Target: cytosine deaminase. The sequence shown may be only one domain of it.

Target sequence: MVRSEDYQAMLDVAIAEARLGLAEGGIPIGAAMFDGEGNLLGRGHNRRVQENDPSVHAETDAFRKAGRQRSYRNCTMVTTLAPCWYCSGLVRQFNIGTLVVGESVNFQGGAQWLRDHGVKVIDLQSSECVDLLANYVVANPAIWNEDIGQD

Starting binder, a 64-residue minibinder: QESPEEKLARLLKEAAENVRDLARKVIERIKADPEIGYKSLKILVNAVKSFAKDELRRVAKAVQ

Structure prediction before any mutation:
């Protein structure tokens, strides 16, 4: 069973993905999936800019990189930012048992909806995650607004 | 403009820098938390391995 002290290590993996995405010019949001033993299954980051594909959020990228699993209910997904509505749907649809988010200040998304439907949602309240994304948003408001559907 | 050899050298340098930056952050985390557990260490070390494999794959693909 993954312990609470391990969630910070998992978040560090997601932060590294976010910074890789930033170095590529993209929105610095990262994610990773781990099995019930804490083994890394997949990692990814937002690629809307890099791939010109708004459907590639950090969560969907990490999920596809984790590959086909028979069950996700013992898995942990970690993200640097609370998931948007369709990524929250992904978590719910596949019964991903634990969602760890780095922050929900820049965007709250579907985290409460997931809690209401039995997902264990842990917010680590990481100032590093908050600042990383906020700095990008200040510099690139149009790109951020597109990603959250705010024309 | 950039020869194939120059491109390979640049890609290798970028890969090495990316992996080094992650490894440095991992070392700093270990130093900052003397009570860090074995599972957290394994998570971080395996992440460095995962990033390194991806960087090497990217470089190898670019020279195909």
């Amino acid at each position: 069973m993954v312990r609470s002290e391990d969630y910070q290590a998992m978040l560090d993996v997601a932060i590294a993905e976010a910074r890789l995405g930033l170095a590529e010019g993209g929105i610095p949001i990262g994610a990773a999936m781990f099995d019930g033993e804490g083994n890394l299954l997949g990692r990814g980051h937002n690629r809307r800019v890099q791939e010109n594909d708004p459907s590639v959020h950090a969560e969907t990228d990490a999920f596809r990189k984790a590959g086909r699993q028979r069950s996700y209910r013992n898995c942990t997904m970690v993200t640097t930012l609370a998931p948007c509505w369709y990524c929250s749907g992904l978590v719910r649809q596949f019964n991903i048992g634990t969602l760890v988010v780095g922050e929900s200040v820049n965007f709250q998304g579907g985290a409460q909806w997931l809690r209401d439907h039995g997902v264990k949602v842990i917010d680590l309240q990481s100032s590093e995650c908050v600042d990383l994304l906020a700095n990008y948003v200040v510099a690139n408001p149009a790109i951020w607004n597109e990603d959250i559907g705010q024309d | 403009q950039e020869s194939p050899e120059e491109k390979l050298a640049r890609l290798l340098k970028e890969a090495a820098e990316n992996v080094r930056d992650l490894a440095r952050k991992v070392i700093e985390r270990i130093k900052a938390d003397p009570e860090i557990g074995y599972k957290s260490l394994k998570i971080l070390v395996n992440a460095v391995k995962s990033f390194a494999k991806d960087e090497l794959r990217r470089v190898a693909k670019a020279v195909q």

Every structure, contact and change in binding described here is the output of a computational model; none of it has been observed in an experiment.

## Variant 1: F to E at position 51

We begin with the starting design as the template. The substitution is F to E at position 51, on the binder's second helix. In the template, F51 packs on A16, E17 and R43 of the target, so a large aromatic ring covers a mixed patch: one small nonpolar residue and two charged ones.

The variant is expected to be a weaker binder than the template, which stays as it is.

E51 does form a salt bridge with the target's R43, but it also sits close to E17, which carries the same negative charge. The likely reason for the loss is that one good charge pair does not make up for the missing nonpolar packing and the new repulsion.

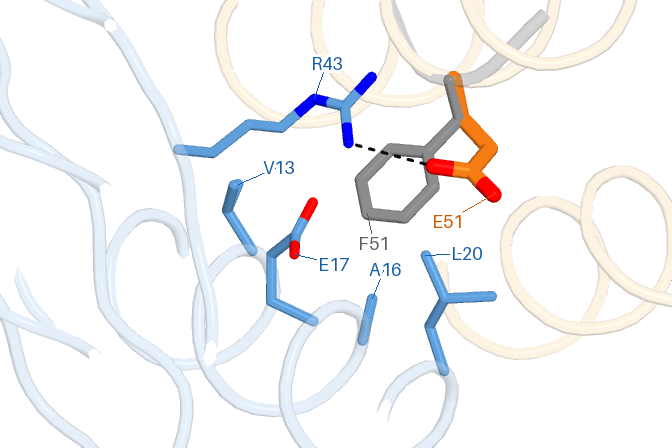
Close-up of F to E at position 51, with the old side chain in gray, the new one in orange, and the target's V13, A16, E17, L20 and R43 in blue. Throughout, dashed lines are the polar contacts of just the one model drawn; the discussion ignores those that don't recur across predictions.

## Variant 2: S to T at position 50

Next door, on the same helix, the substitution is S to T at position 50. S50 holds the target's R43 twice, with one hydrogen bond from its backbone and another from its side chain.

How does one extra methyl group fare? The model expects a weaker binder, and the template is unchanged.

Both hydrogen bonds to R43 disappear, and T50 makes only slight contact with L40 and R43. Its neighbor F51 also loses its packing on A16 and E17, while R29, on the first helix, gains packing on D12. Threonine keeps serine's hydroxyl group, so the added bulk is the likelier culprit: there may be little room to spare here.

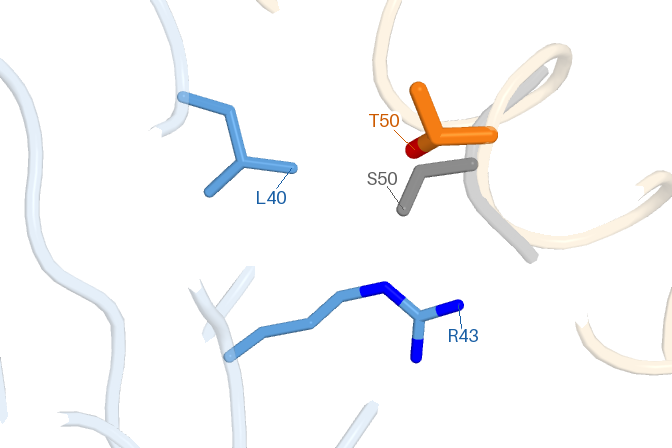
Close-up of S to T at position 50, with the target's L40 and R43.

## Variant 3: I to W at position 43

Position 43 is also on the second helix. Here I43 packs on the target's D6, A9, M10 and F34, a largely nonpolar surface. The substitution is I to W, which brings in a much larger aromatic side chain.

This time the prediction is a draw: the variant is expected to bind about as well as the template, and it is not carried forward.

The binder settles into a different pose. W43 packs on V2, D6, M10, E37 and G38, giving up A9 and F34. Tryptophan is big enough to find nonpolar contact in more than one arrangement, which may be why little is lost, though the change of pose makes any single explanation uncertain.

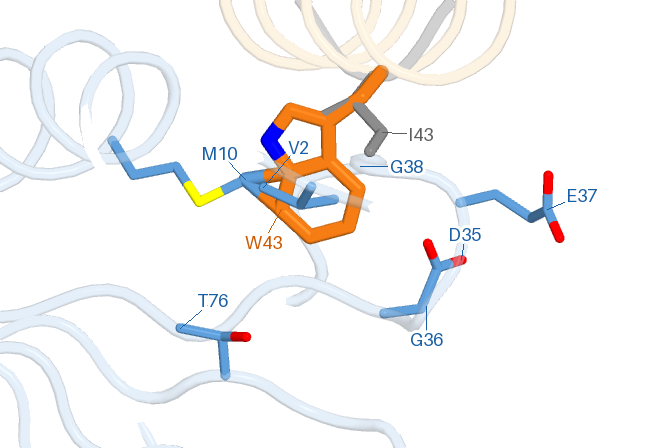
Close-up of I to W at position 43, with the old binder laid onto the new pose and the target's V2, M10, D35, G36, E37, G38 and T76.

## Variant 4: S to G at position 50

We return to position 50, where S50 still makes its two hydrogen bonds to the target's R43. The substitution is now S to G, which removes the side chain altogether.

A far weaker binder is expected, so the template holds.

G50 keeps the backbone hydrogen bond to R43, but the side-chain one is gone, and F51 no longer packs on E17. Glycine also makes helices more flexible, which may help explain why the predicted drop is so large. Between them, the two variants at this position suggest that serine's small hydroxyl side chain suits R43 better than a bulkier one or none.

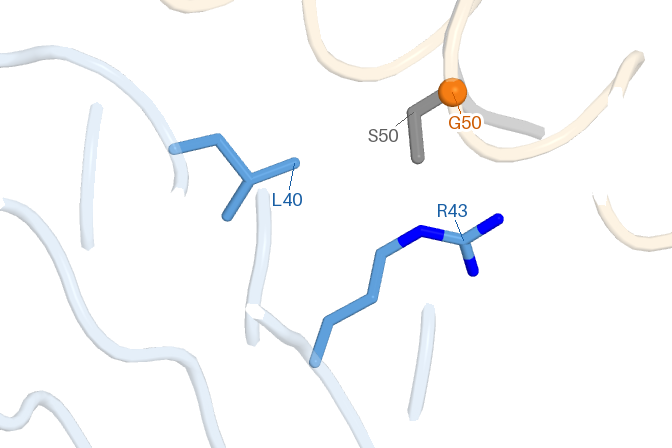
Close-up of S to G at position 50, with the target's L40 and R43.

## Variant 5: F to I at position 51

Back to position 51, where F51 packs on A16, E17 and R43. The substitution is F to I: still nonpolar, but smaller and no longer aromatic.

This variant is expected to be a stronger binder than the template, and it becomes the new template.

I51 packs on the target's L20 and R43, letting go of A16 and E17. Nearby, N18 on the binder's first helix now packs on L20, and D54 adds packing on R43 to its salt bridge there. A plausible reading is that the smaller aliphatic side chain fits beside L20 and leaves room for its neighbors to come closer.

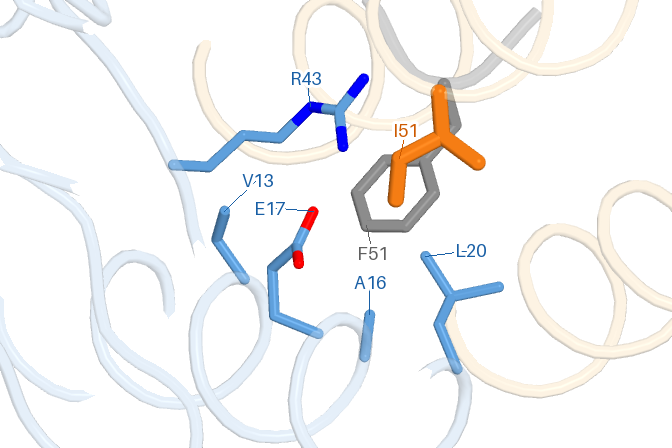
Close-up of F to I at position 51, with the target's V13, A16, E17, L20 and R43.

## Variant 6: I to R at position 36

From here on, the template carries I51. The substitution is I to R at position 36, on the second helix, where I36 makes no lasting contact with the target.

With an acidic residue, E5, within reach, would a positive charge help? The model says no: the variant is expected to be a weaker binder, and the template stays.

R36 only grazes E5. Meanwhile K39 loses its packing on D6 and its side-chain hydrogen bond to the backbone of E37, and S40 loses its side-chain hydrogen bond to D6. Some packing appears in exchange, from K25 to D12, I43 to D6 and S50 to R43. The loss probably comes from those disturbed neighbors, since R36 itself gains so little.

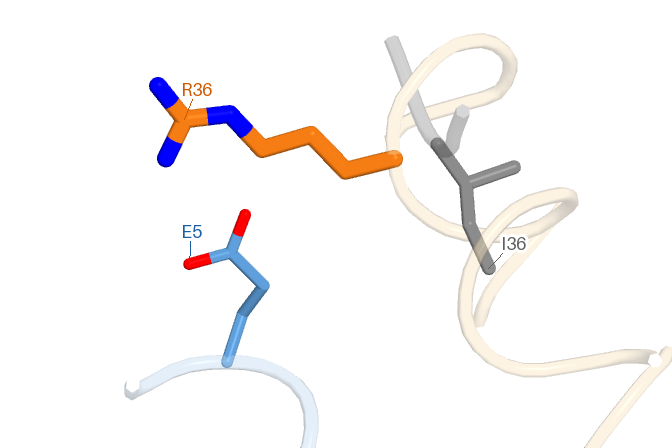
Close-up of I to R at position 36, with the old binder laid onto the new pose and the target's E5.

## Variant 7: S to L at position 40

S40, on the second helix, hydrogen-bonds to the target's D6 through both its backbone and its side chain. The substitution is S to L, trading a small polar residue for a larger nonpolar one.

The variant is expected to be a far weaker binder, and the template is kept.

The model cannot place this binder on the target with any confidence, so there are no new contacts to interpret. Leucine's side chain cannot hydrogen-bond, and a nonpolar group is a poor partner for a charged aspartate, which probably accounts for at least part of the loss.

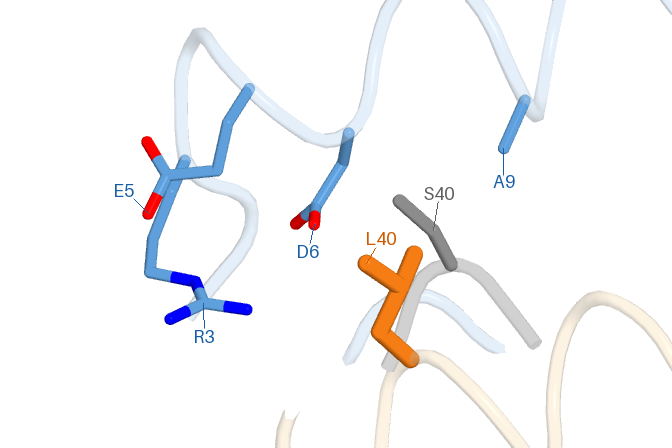
Close-up of S to L at position 40, with the target's R3, E5, D6 and A9.

## Variant 8: K to D at position 39

One residue earlier, K39 packs on the target's D6, and its side chain hydrogen-bonds to the backbone of E37. The substitution is K to D, a full reversal of charge beside acidic residues.

On simple electrostatics we might brace for a drop. Instead, predicted binding is about the same as the template's, and the substitution is not adopted.

D39 does sit near D6, like charge facing like, and both of the lysine's contacts are gone. The one listed gain is packing of I43 on D6. These contacts don't really explain the tie; perhaps K39 was contributing little to begin with.

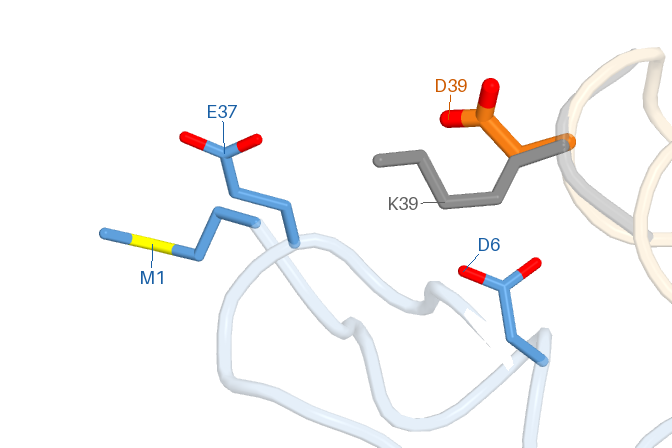
Close-up of K to D at position 39, with the target's M1, D6 and E37.

## Variant 9: R to Y at position 29

Now to the first helix. R29 packs on the target's Q8 and D12 and forms a salt bridge with D12. The substitution is R to Y, which swaps a long, positively charged side chain for an aromatic one with a hydroxyl group.

Against the template, the variant is expected to be a weaker binder, and it goes no further.

Y29 still hydrogen-bonds to D12 and packs on it, but the salt bridge and the contact with Q8 are lost. Around it, K25 picks up a salt bridge and packing with D12, L22 packs on A16, and L44 loses D12. Tyrosine is neutral, so it probably cannot replace arginine's charge pairing with D12, even with K25 stepping in.

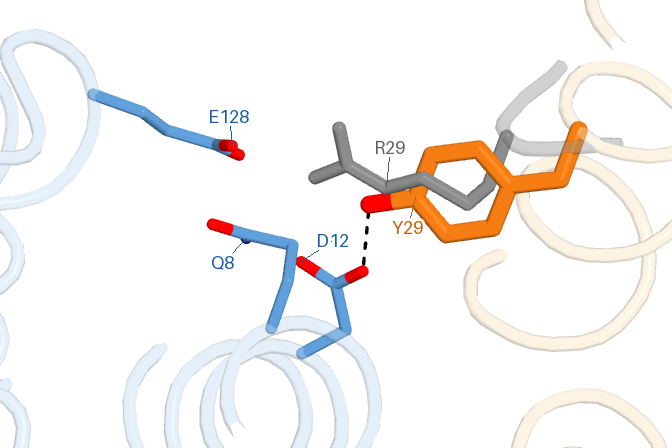
Close-up of R to Y at position 29, with the target's Q8, D12 and E128.

## Variant 10: L to P at position 44

L44 lies on the second helix and packs on the target's A9 and D12. The substitution is L to P.

Predicted binding falls a long way, making this a far weaker binder, and the template is unchanged.

No reliable placement on the target comes out of the model. Proline is well known for disrupting helices, and this one falls within a helix that carries much of the interface, so the damage probably reaches well beyond L44's own contacts.

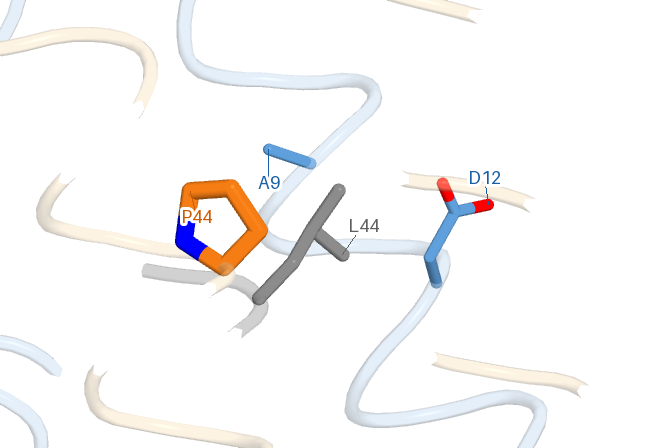
Close-up of L to P at position 44, with the target's A9 and D12.

## Variant 11: I to D at position 51

Position 51 again, now starting from I51, which packs on the target's L20 and R43. The substitution is I to D, placing a negative charge where an aliphatic side chain had been.

R43 is positively charged, so a charge pair looks possible on paper. Yet the model expects a far weaker binder, and the template remains.

Here too the binder finds no trustworthy position on the target. An aspartate is a poor match for nonpolar L20, and the prospect of pairing with R43 evidently doesn't rescue it. That agrees with glutamate at this position, which did pair with R43 and was still predicted to be weaker.

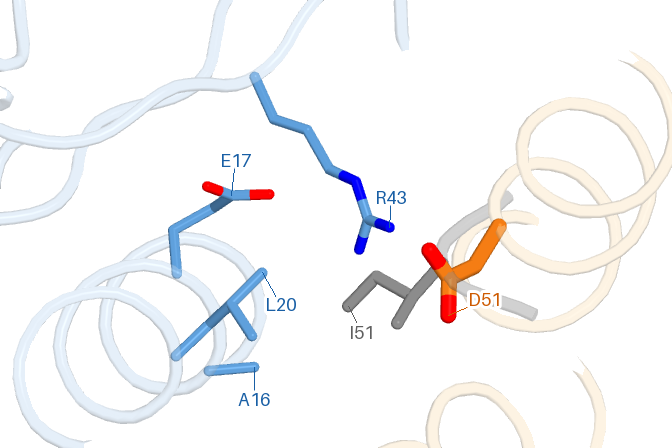
Close-up of I to D at position 51, with the target's A16, E17, L20 and R43.

## Variant 12: R to M at position 29

R29 still holds the target's D12 by a salt bridge and packs on Q8 and D12. The substitution is R to M, a long, flexible side chain without the charge.

The variant is expected to be a far weaker binder, so the template stands.

M29 has no lasting contact with the target. Methionine offers D12 neither a charge nor a hydrogen bond, which is the likely problem. Tyrosine, which kept a hydrogen bond to D12, was predicted to lose less.

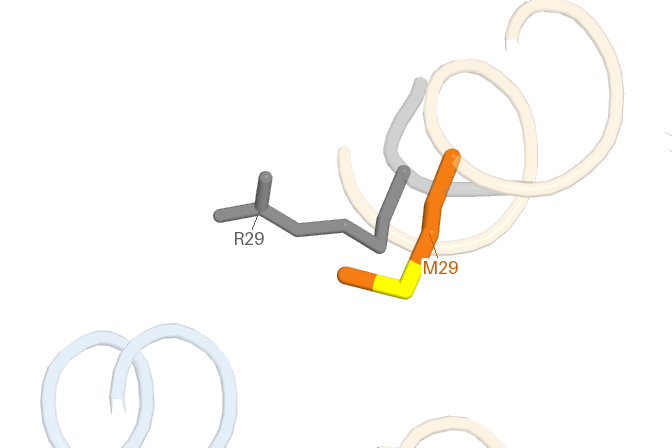
Close-up of R to M at position 29, with the old binder laid onto the new pose and no target residue close enough to be drawn.

## Variant 13: R to E at position 57

R57 sits further along the second helix and makes no steady contact with the target. The substitution is R to E, another charge reversal.

Binding is predicted to be about the same, and the template is left alone.

E57 doesn't touch the target either. The only listed change is elsewhere: the side chain of K39 hydrogen-bonds to the backbone of M1. With position 57 away from the interface, a near-neutral result is unsurprising.

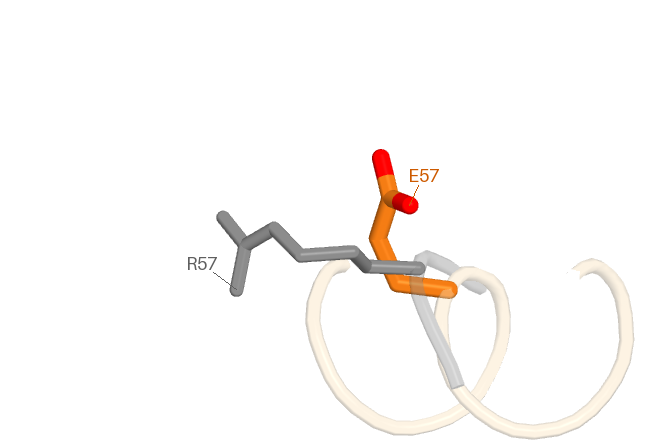
Close-up of R to E at position 57, with no target residue close enough to be drawn.

## Variant 14: K to Y at position 39

At position 39, the template's lysine packs on the target's D6 and reaches the backbone of E37 with a side-chain hydrogen bond. The substitution is K to Y.

The model expects a weaker binder, and the template does not change.

That is awkward, because the contacts look respectable. Y39 packs on M1 and E37, and its side chain hydrogen-bonds to the backbone of M1. K42 gains side-chain hydrogen bonds to the backbone of E37 and to N39. The one listed loss is L44's packing on D12, which hardly seems enough. Losing the positive charge isn't a convincing answer either, since aspartate here was predicted to break even. The contacts leave this result unexplained.

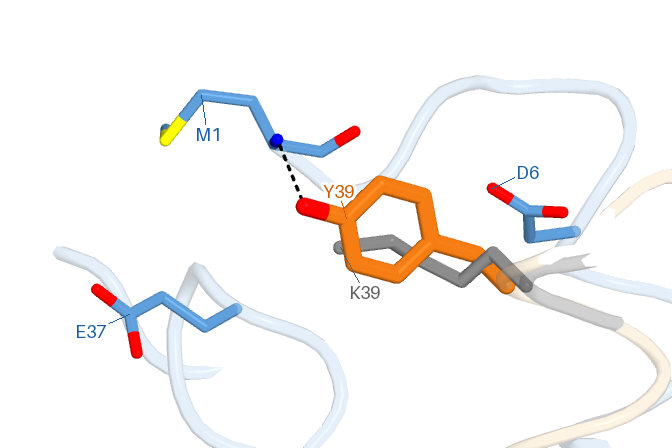
Close-up of K to Y at position 39, with the target's M1, D6 and E37.

## Variant 15: N to I at position 18

On the first helix, N18 packs on the target's L20, a contact that appeared when I51 came in. The substitution is N to I, polar to aliphatic.

This variant is expected to be a far stronger binder, and it becomes the new template.

I18 packs on A16, R19 and L20, and the whole binder shifts slightly. R10's side chain now hydrogen-bonds to the backbone of A23, and L11 packs on A23 and E24. There is a price: K39 loses D6 and E37, and L44 loses A9. The likely gain is that an aliphatic side chain suits A16 and L20 better than a polar one, with the shift bringing more of the first helix into contact.

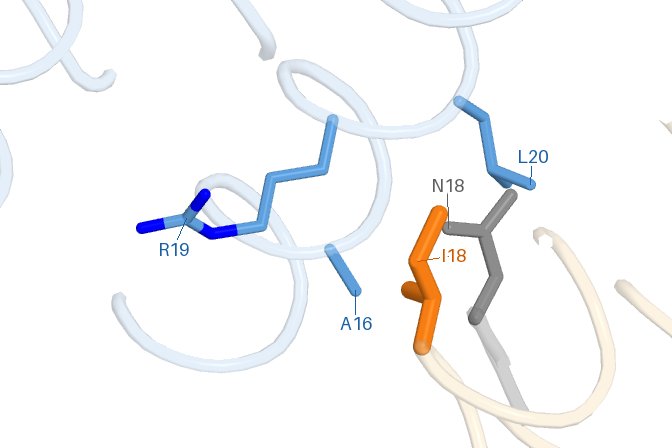
Close-up of N to I at position 18, with the old binder laid onto the new pose and the target's A16, R19 and L20.

## Variant 16: V to R at position 59

The template now carries both I18 and I51. The substitution is V to R at position 59, late in the second helix, where V59 has no steady contact with the target.

Even so, a far weaker binder is expected, and the template is retained.

R59 makes no steady contact either. Elsewhere, R29 loses a salt bridge with D6, L22 loses V13, and I36 moves from D6 to E5, while K25 gains a salt bridge with D12 and K39 a side-chain hydrogen bond to the backbone of M1. These shifts don't clearly account for so large a drop. One possibility is that V59 helps hold the binder's own helices together, where a charge would be unwelcome.

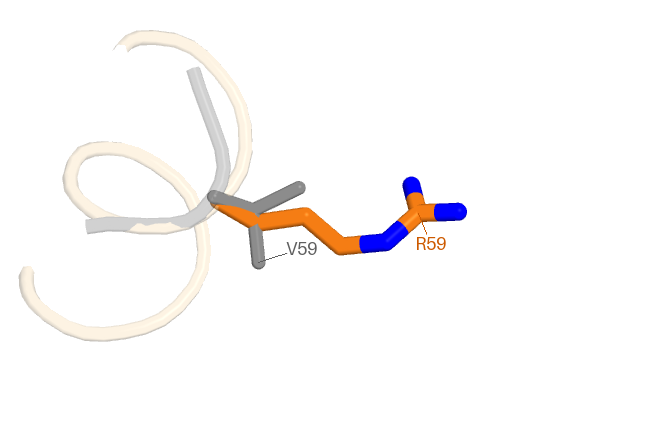
Close-up of V to R at position 59, with no target residue close enough to be drawn.

## Where the design ends up

The best design is the start plus two substitutions, F to I at position 51 and N to I at position 18. It is predicted to bind far more strongly than the start, in a confidently modelled pose.

Final binder: QESPEEKLARLLKEAAEIVRDLARKVIERIKADPEIGYKSLKILVNAVKSIAKDELRRVAKAVQ

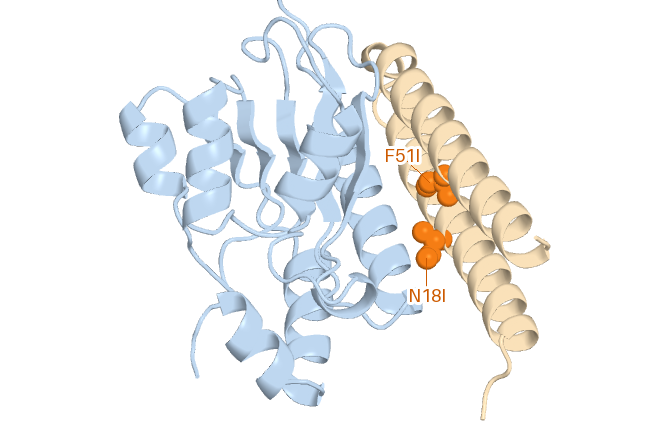
The whole final complex, with the target in pale blue, the binder in pale orange, and the side chains that differ from the start as orange spheres.

## What this target wants from a binder

The predictions favor aliphatic side chains at positions 18 and 51, around the target's L20. Isoleucine does better than asparagine at 18, and better than phenylalanine at 51, where both acidic residues tried are predicted to weaken binding despite the nearby R43.

Around that patch, polar partners matter. Arginine at 29 is favored for its charge pairing with D12, joined by D6 in the final model; neither tyrosine nor methionine replaces it. Serine at 50 suits R43, and both a slightly larger residue and a bare glycine are predicted to do worse. Serine at 40 pairs with D6, where leucine fails. In the final model, D54 pairs with R43, K25 with E128 and R58 with E24; those three are reasonable to keep, though none was varied.

Other positions are more forgiving, or less clear. Tryptophan at 43 and glutamate at 57 are predicted to be roughly neutral. At 39, aspartate breaks even but tyrosine does not, so no simple rule holds there.

Finally, the predictions warn against proline at 44, within the second helix, and against arginine at 36 or 59. Neither of those two positions touched the target steadily when it was varied, a reminder that a residue can matter without being an obvious contact.